Shaping a minibinder for a bacterial protein tyrosine phosphatase

Our target is a protein tyrosine phosphatase from Gammaproteobacteria, or possibly one domain of that protein.

Here is the target sequence: MSHPFDELVLEGSAALLFTPCPGTKTEALKDALLTLKQAGASAILTLMPREEMELNQVTDLPALCEELGLAWFHCPIEDDHAPRADFATAWQQQGPQIHQLLKEGKKVAIHCKGGSGRTGLVAAQILLERGIDKERVKQRIQALRPNALTLAPHQAYFQSLS

And here is the starting binder, an 83-residue helical miniprotein: QPASVASYREYKKHKTKAQLKQLIRDMERFVVRKKVLLAKAKAALAAAGGTEPHLIDRRDGHQEDLDMGHMVIKALKELLAEA

The predicted pose of the binder on its target:
């Protein structure tokens, strides 16, 4: 079985791919990244803290992304928690680059461990930043990930965004 | 799934003492936070009646992370003693 993903289509050819952590499903890490690249991803956005990457033996993500010509972004969120200052700092630095790729019609794969809660939350933030209203954002995210935006700390964070 | 502890040790055996100490500190803090998350996931599952598949998966995921975190800390401490 190839590495799974679900596509959220944006304007033009741009998309977000919702996906579980490469290397933790049926394919080895490099093969899973190749599957995402073949699906059209130009970039991988990792939401797992470094320690979670250690547990899952995926600390090679940046080197393998470089080898495969994929941009690698790292904006860590602790599982089942609201984004903290480390996410905010990383997003300030990396968020504009992600938005530029989407403006260019590129696809960005977003993953945490399971590809649902934290992945859906950050995808929701991207859609809000693109000007889509909160109710429409919630509808689009939950159509792909029904349990995204259901944890209280995620709901509070999402509501706090402009 | 993460590979076996033996595979993890082989992958990390070339780290310096300083790198191993830092990894151990980081993993110990992560495990402390995981204990809190696991307790919350258990409470949420119990409050929902104990059978919701999404909440079962969440509890099990935190338990698995906690168990692996303890094994990783042990492996790193053994490597540190060998360095």
């Amino acid at each position: 079985m190839s590495h799974p993903f679900d596509e959220l289509v944006l304007e033009g050819s741009a998309a977000l791919l919702f996906t579980p952590c490469p290397g933790t499903k049926t394919e080895a890490l490099k093969d899973a990244l190749l599957t995402l690249k073949q699906a059209g991803a130009s970039a991988i956005l990792t939401l797992m803290p470094r320690e979670e990457m250690e547990l899952n033996q995926v600390t090679d993500l940046p080197a393998l992304c470089e080898e495969l010509g994929l941009a690698w972004f790292h904006c860590p969120i602790e599982d089942d928690h609201a984004p903290r200052a480390d996410f905010a700092t990383a997003w300030q630095q990396q968020g504009p680059q992600i938005h530029q790729l989407l403006k260019e019609g590129k696809k960005v794969a977003i993953h945490c461990k399971g590809g649902s809660g934290r992945t859906g939350l950050v995808a929701a933030q991207i859609l809000l930043e693109r000007g889509i209203d909160k109710e429409r954002v919630k509808q689009r995210i939950q159509a792909l990930r029904p349990n995204a935006l259901t944890l209280a700390p995620h709901q509070a964070y999402f509501q706090s965004l402009s | 799934q993460p590979a076996s502890v033996a595979s993890y040790r082989e992958y990390k055996k070339h780290k310096t003492k300083a790198q191993l100490k830092q990894l151990i500190r980081d993993m110990e803090r992560f495990v402390v936070r995981k204990k809190v998350l696991l307790a919350k996931a258990k409470a949420a599952l119990a409050a929902a009646g104990g059978t919701e598949p999404h909440l079962i998966d969440r509890r099990d995921g935190h338990q698995e992370d906690l168990d692996m975190g303890h094994m990783v800390i042990k492996a790193l401490k053994e490597l540190l003693a060998e360095a």

Every structure and outcome we discuss is a computed prediction, and none comes from an assay.

The site has two main parts. One runs from the target's Arg50 to Asp60, passing from helix into loop, with hydrophobic Leu55 set among Glu51, Glu52 and Glu54. The other is an acidic loop carrying Glu78, Asp79 and Asp80. The target's Arg84, Lys113 and Asn147 lie nearby.

At the start, the binder's first helix meets the target's Glu54, Gln57 and Asp60. Its second and third helices each span both parts of the site, setting Met27, Phe30 and Met68 against Leu55 and offering Arg33, Lys34, Arg58 and His62 to the acidic loop. We compare each trial with the running best, which is at first this starting design.

Trial 1. There is reason to expect that K40A makes binding neither stronger nor weaker. The binder's Lys40, on the second helix, has no steady contact with the target, and neither does the alanine. Removing a positive charge might seem costly against such an acidic site, but this lysine has no partner there to lose. We keep the starting design.

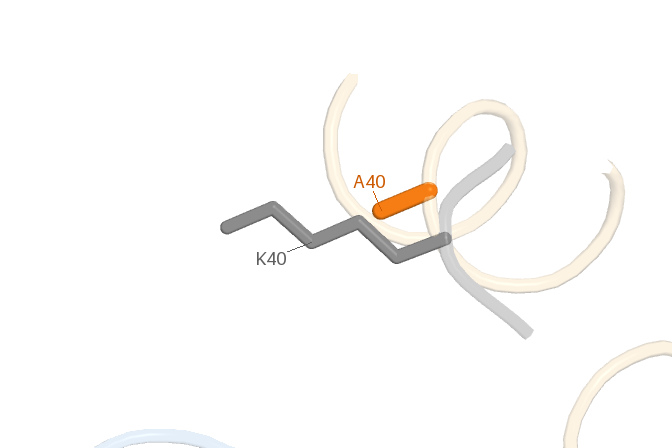
K40A, with no target residue close enough to draw; in the close-ups the old side chain is gray, the new one orange and the target's residues blue. The close-ups each come from a single predicted structure, whose polar contacts are dashed; some don't hold up in repeat predictions, and the text doesn't count them.

Trial 2. The K12F+H14N+R58K variant is predicted to leave the binder better able to bind the target. On the first helix, Lys12 gives up a salt bridge with the target's Glu54, and phenylalanine lies against that glutamate instead. Position 14, in a loop, makes no steady contact before or after. On the third helix, Lys58 keeps the salt bridge that arginine made with the target's Asp80, trading packing against that residue for packing against Leu151.

The binder's tyrosines also shift. Tyr8 exchanges its hydrogen bond with Glu54 for one to the backbone of Leu55, where it now packs as well, and Tyr11 leaves Asp60 to rest on Gln57. A reseated first helix may contribute, but we cannot credit any single substitution. All three carry forward in the new running best.

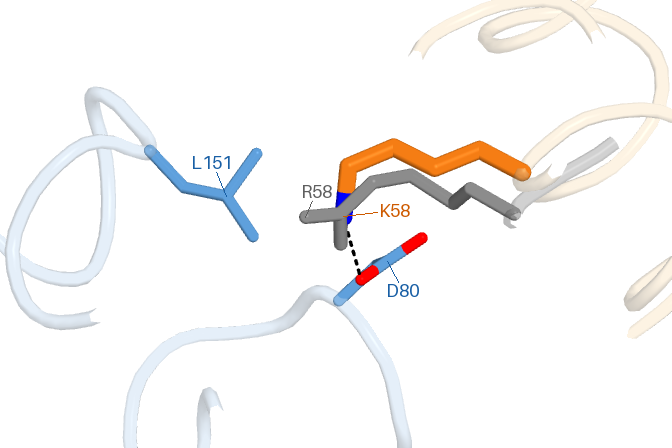
R58K, shown with the target's Asp80 and Leu151.

Trial 3. For Y11F+K58L, the computed call on binding is strongly unfavorable. In the running best, the binder's Tyr11 rests on the target's Gln57 and hydrogen-bonds to Thr59, including its backbone. Phenylalanine keeps the ring but lacks the hydroxyl, while leucine at 58 has no charge to pair with Asp80. The variant has no reliable placement on the target, so we cannot read new contacts from it. Either loss could be responsible, and neither substitution is kept.

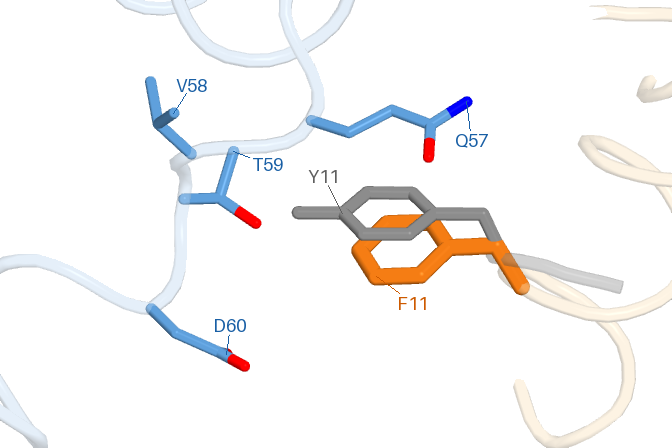
Y11F, laid onto the earlier design's pose, with the target's Gln57, Val58, Thr59 and Asp60.

Trial 4. With T51K in place, the target is predicted to be engaged about as well as by the running best. The binder's position 51 sits in a loop and has no lasting contact as either threonine or lysine. Adding a positive charge away from the interface seems to matter as little as removing one did. The running best stands.

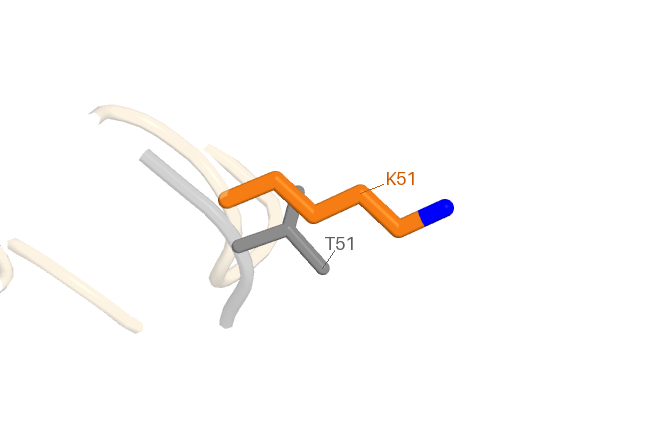
T51K, with no target residue near enough to be drawn.

Trial 5. The predicted binding outlook for Y11H+M27Y+F30K is sharply negative. On the second helix, the binder's Met27 and Phe30 both cover the target's Leu55 and neighboring glutamates. Tyrosine is bulkier and stiffer than methionine, and lysine puts a charge where an aromatic ring lay on leucine. Histidine at 11, meanwhile, is shorter than tyrosine and may not reach Thr59. No dependable complex emerges, the causes cannot be separated, and all three substitutions are dropped.

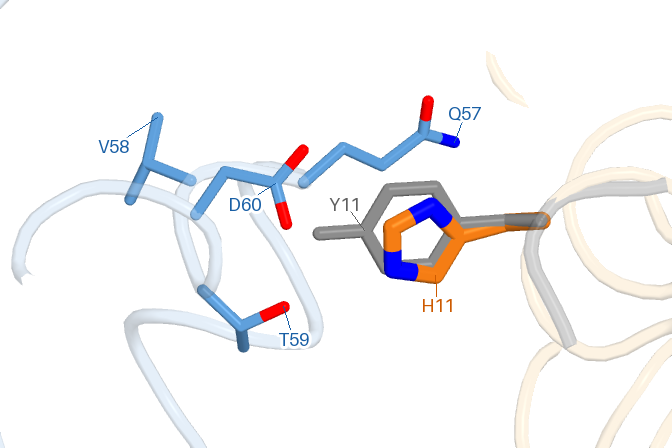
Y11H, overlaid on the earlier design's pose, beside the target's Gln57, Val58, Thr59 and Asp60.

Trial 6. Binding with F12E+R33K+H62R is expected to worsen greatly. Glutamate at 12 would bring a negative charge up to the target's Glu54, where phenylalanine packs. The binder's Arg33 forms salt bridges with Glu51 and Glu78, which lysine's smaller charged group may not reproduce. His62 fits against Asp79 and Asp80, hydrogen-bonding to the latter, and arginine may be too long there despite its suitable charge. These remain guesses, since the binder's position becomes uncertain. We keep the running best.

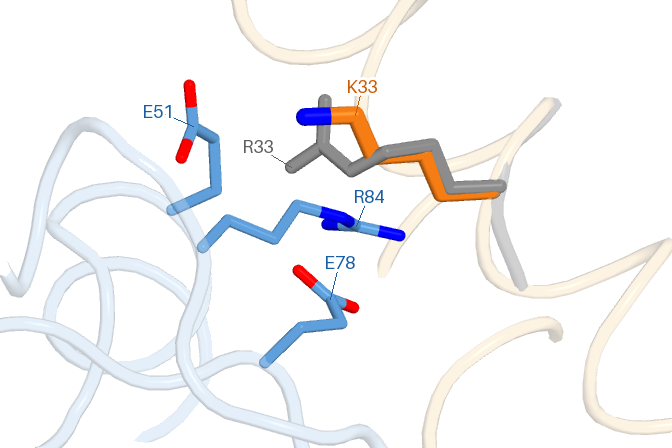
R33K, laid onto the earlier design's pose, with the target's Glu51, Glu78 and Arg84.

Trial 7. There is reason to expect that K58N makes binding much weaker. The binder's Lys58 pairs with the target's Asp80 and packs against Leu151, and with asparagine alone in its place there is no trustworthy bound structure. Asparagine is polar, but short and neutral. Arginine and lysine both support the modelled complex, so we infer that this position needs reach and positive charge. That would also fit the leucine variant in trial 3. Lys58 stays.

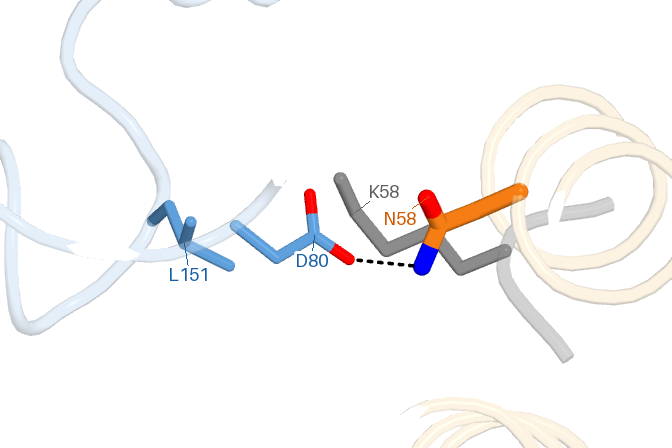
K58N, shown with the target's Asp80 and Leu151.

Trial 8. The F12L+D26E+L37A variant is predicted to leave the binder far less able to bind. Leucine offers the target's Glu54 a smaller surface than Phe12 does. On the second helix, Asp26 already sits against the like-charged Glu51, and glutamate might push that charge closer. Alanine at 37 removes most of a side chain that leans on the target's Glu78. Each change looks modest, yet together they leave no well-defined complex. We cannot tell which matters most, and none is retained.

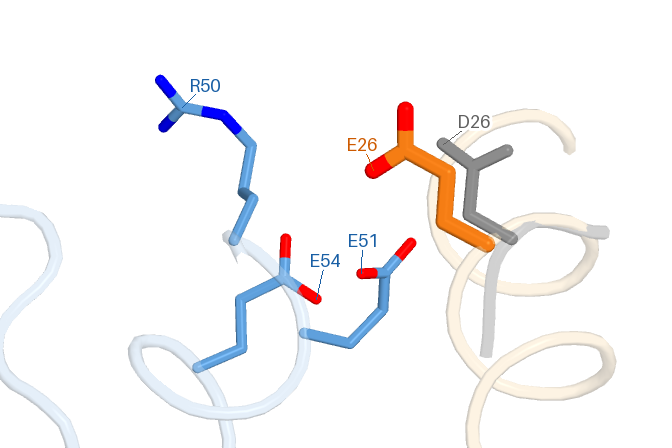
D26E, overlaid on the earlier design's pose, near the target's Arg50, Glu51 and Glu54.

Trial 9. When S7M+L23M+F30L is evaluated for binding, the computed call is heavily unfavorable. The binder's Ser7 only grazes the target's Gln57, and Leu23 only grazes Glu54, whereas Phe30 lies across Glu51, Glu52 and Leu55. The variant cannot be placed with any assurance. Losing the broad ring at 30 is a plausible cause, consistent with trial 5, but either methionine could also contribute. The running best is unchanged.

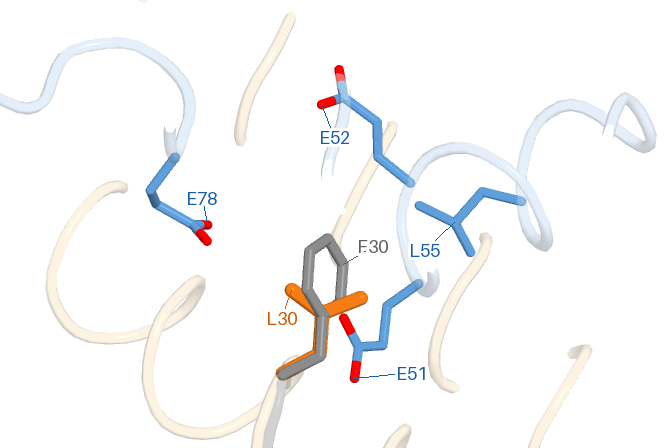
F30L, laid onto the earlier design's pose, with the target's Glu51, Glu52, Leu55 and Glu78.

Trial 10. With D65Y in place, the target is predicted to be engaged better than by the running best. On the third helix, the binder's Asp65 touches Leu55 but sits near the target's negative Glu52 and Asp79. Tyrosine removes that charge, keeps the Leu55 contact, packs against Glu52, and hydrogen-bonds to Glu52 and Asn56. The gain belongs to this substitution alone, and probably reflects some mix of relieved repulsion and new contacts. Tyr65 joins the running best.

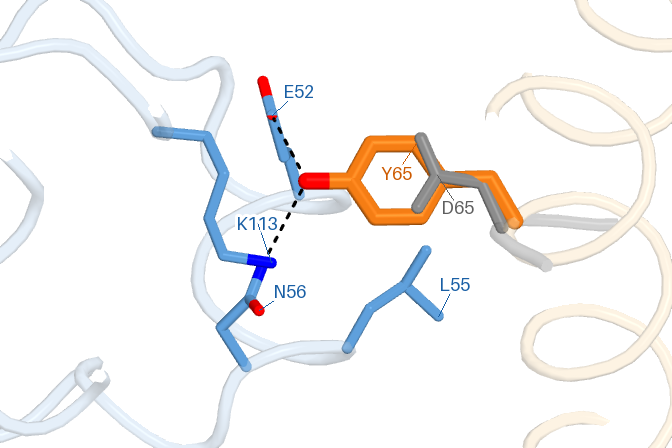
D65Y, shown with the target's Glu52, Leu55, Asn56 and Lys113.

Trial 11. For Y11W+R33H+Y65F, the modelled binding outlook is very poor. Tryptophan at 11 replaces the hydroxyl-bearing ring near the target's Thr59 with a larger one. Histidine at 33 is short and mostly neutral, a weak stand-in for an arginine paired with Glu78. Phenylalanine at 65 cannot make tyrosine's side-chain hydrogen bonds to Glu52 and Asn56. Polar contacts are thus at risk on every helix, and no credible binding arrangement remains to show which counts most. We discard the set.

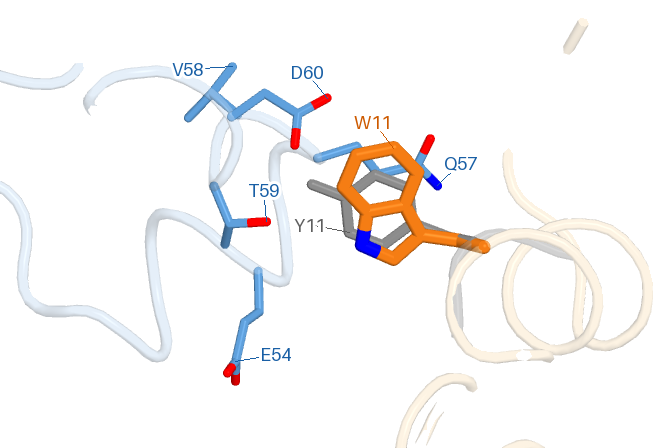
Y11W, overlaid on the earlier design's pose, with the target's Glu54, Gln57, Val58, Thr59 and Asp60.

Trial 12. Binding with V72M is predicted to improve. The binder's Val72, further along the third helix, only brushes the target's Leu55. The longer, flexible methionine settles against both Leu55 and Glu54, apparently extending the hydrophobic cover over this patch. Elsewhere, the binder's Ser7 gains a hydrogen bond to Gln57, Leu23 packs on Glu54, and Lys34 forms a salt bridge with Asp79. Phe12 and Asp26 lose their packing, and Arg33 is no longer close to the target's like-charged Arg84. Some of the benefit may lie in these adjustments. We carry Met72 forward.

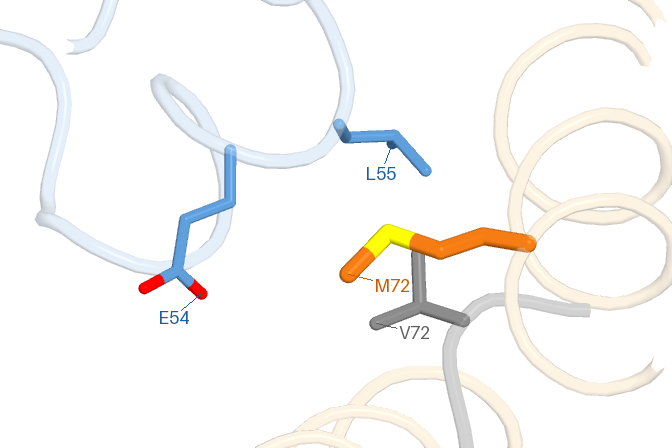
V72M, shown with the target's Glu54 and Leu55.

Trial 13. There is reason to expect that L23M+Y65D makes binding stronger. Met23 makes only glancing contact with the target's Glu54, where leucine packed. Restoring Asp65 gives up the hydrogen bonds to Glu52 and Asn56 and brings back the nearby like charges, but it keeps the Leu55 contact and now forms a salt bridge with the target's Lys113. The binder's Phe12 and Asp26 regain their packing, Met68 reaches Asn56, and His62 stops packing on Asp80.

The contacts do not fully explain this gain, and neither substitution is isolated. Given trial 10, the preference at 65 may depend on the surrounding residues, which now include Met23 and Met72. Both substitutions enter the running best.

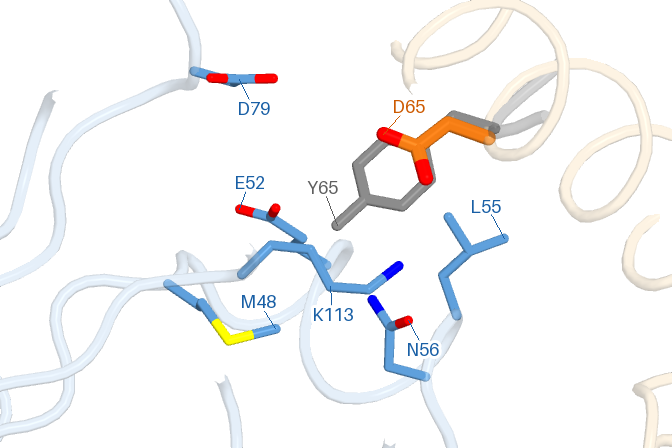
Y65D, shown with the target's Met48, Glu52, Leu55, Asn56, Asp79 and Lys113.

Trial 14. The Y11R variant is expected to leave the binder much less able to bind the target. The binder's Tyr11 lies on Gln57 and hydrogen-bonds to Thr59 and to the backbone of both target residues. Arginine can donate hydrogen bonds too, yet this change alone leaves the complex unresolved. We infer that the loop suits a flat ring with a precisely placed hydroxyl. That fits the phenylalanine, histidine and tryptophan variants as well, though each had other changes. Tyr11 stays.

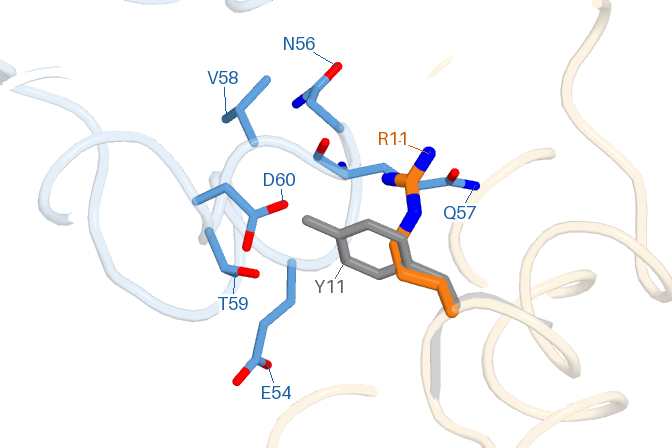
Y11R, laid onto the earlier design's pose, with the target's Glu54, Asn56, Gln57, Val58, Thr59 and Asp60.

Trial 15. The computed verdict on binding for Y8F+D26W+D65W is strongly unfavorable. Phenylalanine at 8 lacks the hydroxyl that can bond to the backbone of the target's Leu55. The binder's Asp26 and Asp65 sit near acidic residues, but here they also form salt bridges, with the target's Arg50 and Lys113 respectively. Tryptophans would break those pairs and add considerable bulk. Since tyrosine was accepted at 65, lost charge there is unlikely to be the whole story. No convincing complex is found, and the set is dropped.

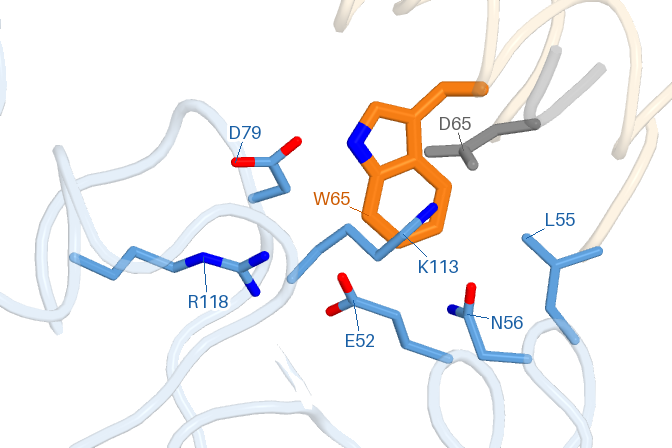
D65W, shown with the target's Glu52, Leu55, Asn56, Asp79, Lys113 and Arg118.

Trial 16. With Y8F+D26F+R33K in place, the target is predicted to be engaged far worse than by the running best. The binder keeps Asp65 this time, but again loses the Tyr8 hydroxyl and the charge that pairs with the target's Arg50. Lysine at 33 stays positive, though it may not meet Glu78 as arginine does. The binder finds no secure position. Changes at 8 and 26 are shared with the previous trial, which makes them suspects without separating them. We retain none of these.

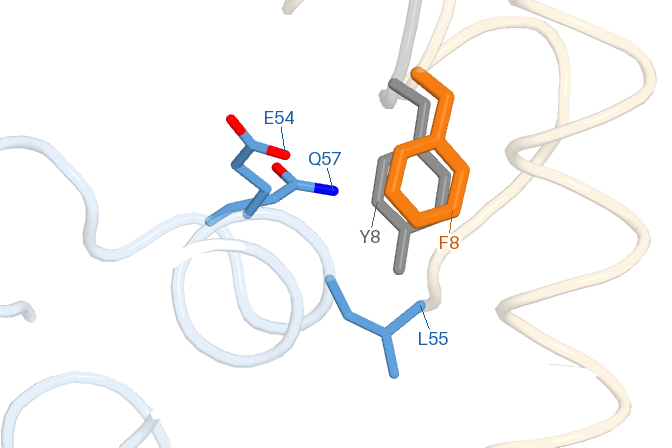
Y8F, shown with the target's Glu54, Leu55 and Gln57.

Trial 17. The predicted binding outlook for F12P is severely negative. The binder's Phe12 packs against the target's Glu54, and with proline no reliable complex appears. Lost packing seems an incomplete explanation, since the design in trial 12 improved without that contact. Proline lacks a backbone amide hydrogen and tends to disrupt helices, so it probably disturbs the segment presenting Tyr8 and Tyr11. Phe12 stays.

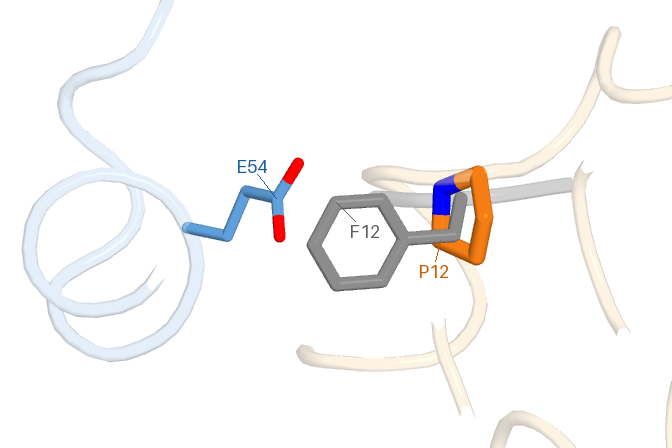
F12P, overlaid on the earlier design's pose, beside the target's Glu54.

The overall best is therefore the design from trial 13, carrying K12F+H14N+L23M+R58K+V72M, with position 65 back at its original aspartate. Its interface is modelled with confidence, and it is predicted to bind far better than the starting design.

Here is its sequence: QPASVASYREYFKNKTKAQLKQMIRDMERFVVRKKVLLAKAKAALAAAGGTEPHLIDKRDGHQEDLDMGHMMIKALKELLAEA

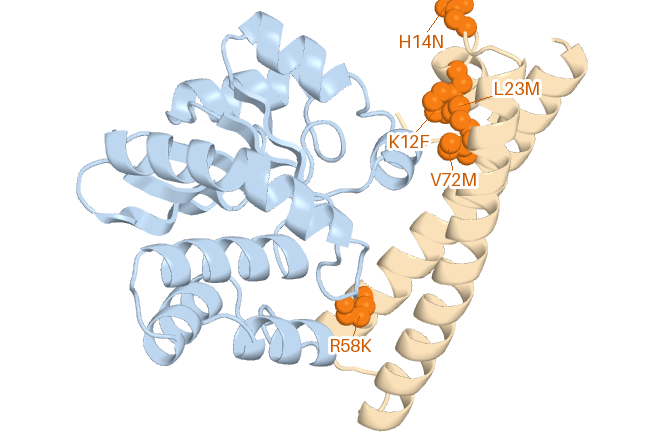
The whole final complex, with the target pale blue, the binder pale orange and the side chains that differ from the start as orange spheres.

So what does this target want from a binder? Around its Leu55, the predictions favor hydrophobic cover from the binder's Met27, Phe30, Met68 and Met72, with the clearest evidence for methionine over valine at 72. Along the target's Leu55 to Thr59, they favor tyrosines at binder positions 8 and 11 that both pack and bond to the backbone. Ser7 adds a hydrogen bond to Gln57, and Phe12 rests on Glu54.

At the acidic loop, the predictions favor a long, positive side chain at 58 for the target's Asp80. The favored design also pairs Arg33 with Glu78 and Lys34 with Asp79, sets Leu37 and His62 against Asp80, and rests His54 on Asn147, though none of these is tested alone. Its Asp26 and Asp65 find partners in the target's Arg50 and Lys113, and tyrosine at 65 is favored in an earlier background.

The predictions argue most directly against asparagine at 58, arginine at 11 and proline at 12. More tentatively, they discourage losing the Tyr8 hydroxyl or replacing Asp26, Phe30 or Arg33. Changing the charge at binder positions 40 or 51 makes little predicted difference, so a charge seems to count where it has a partner within reach.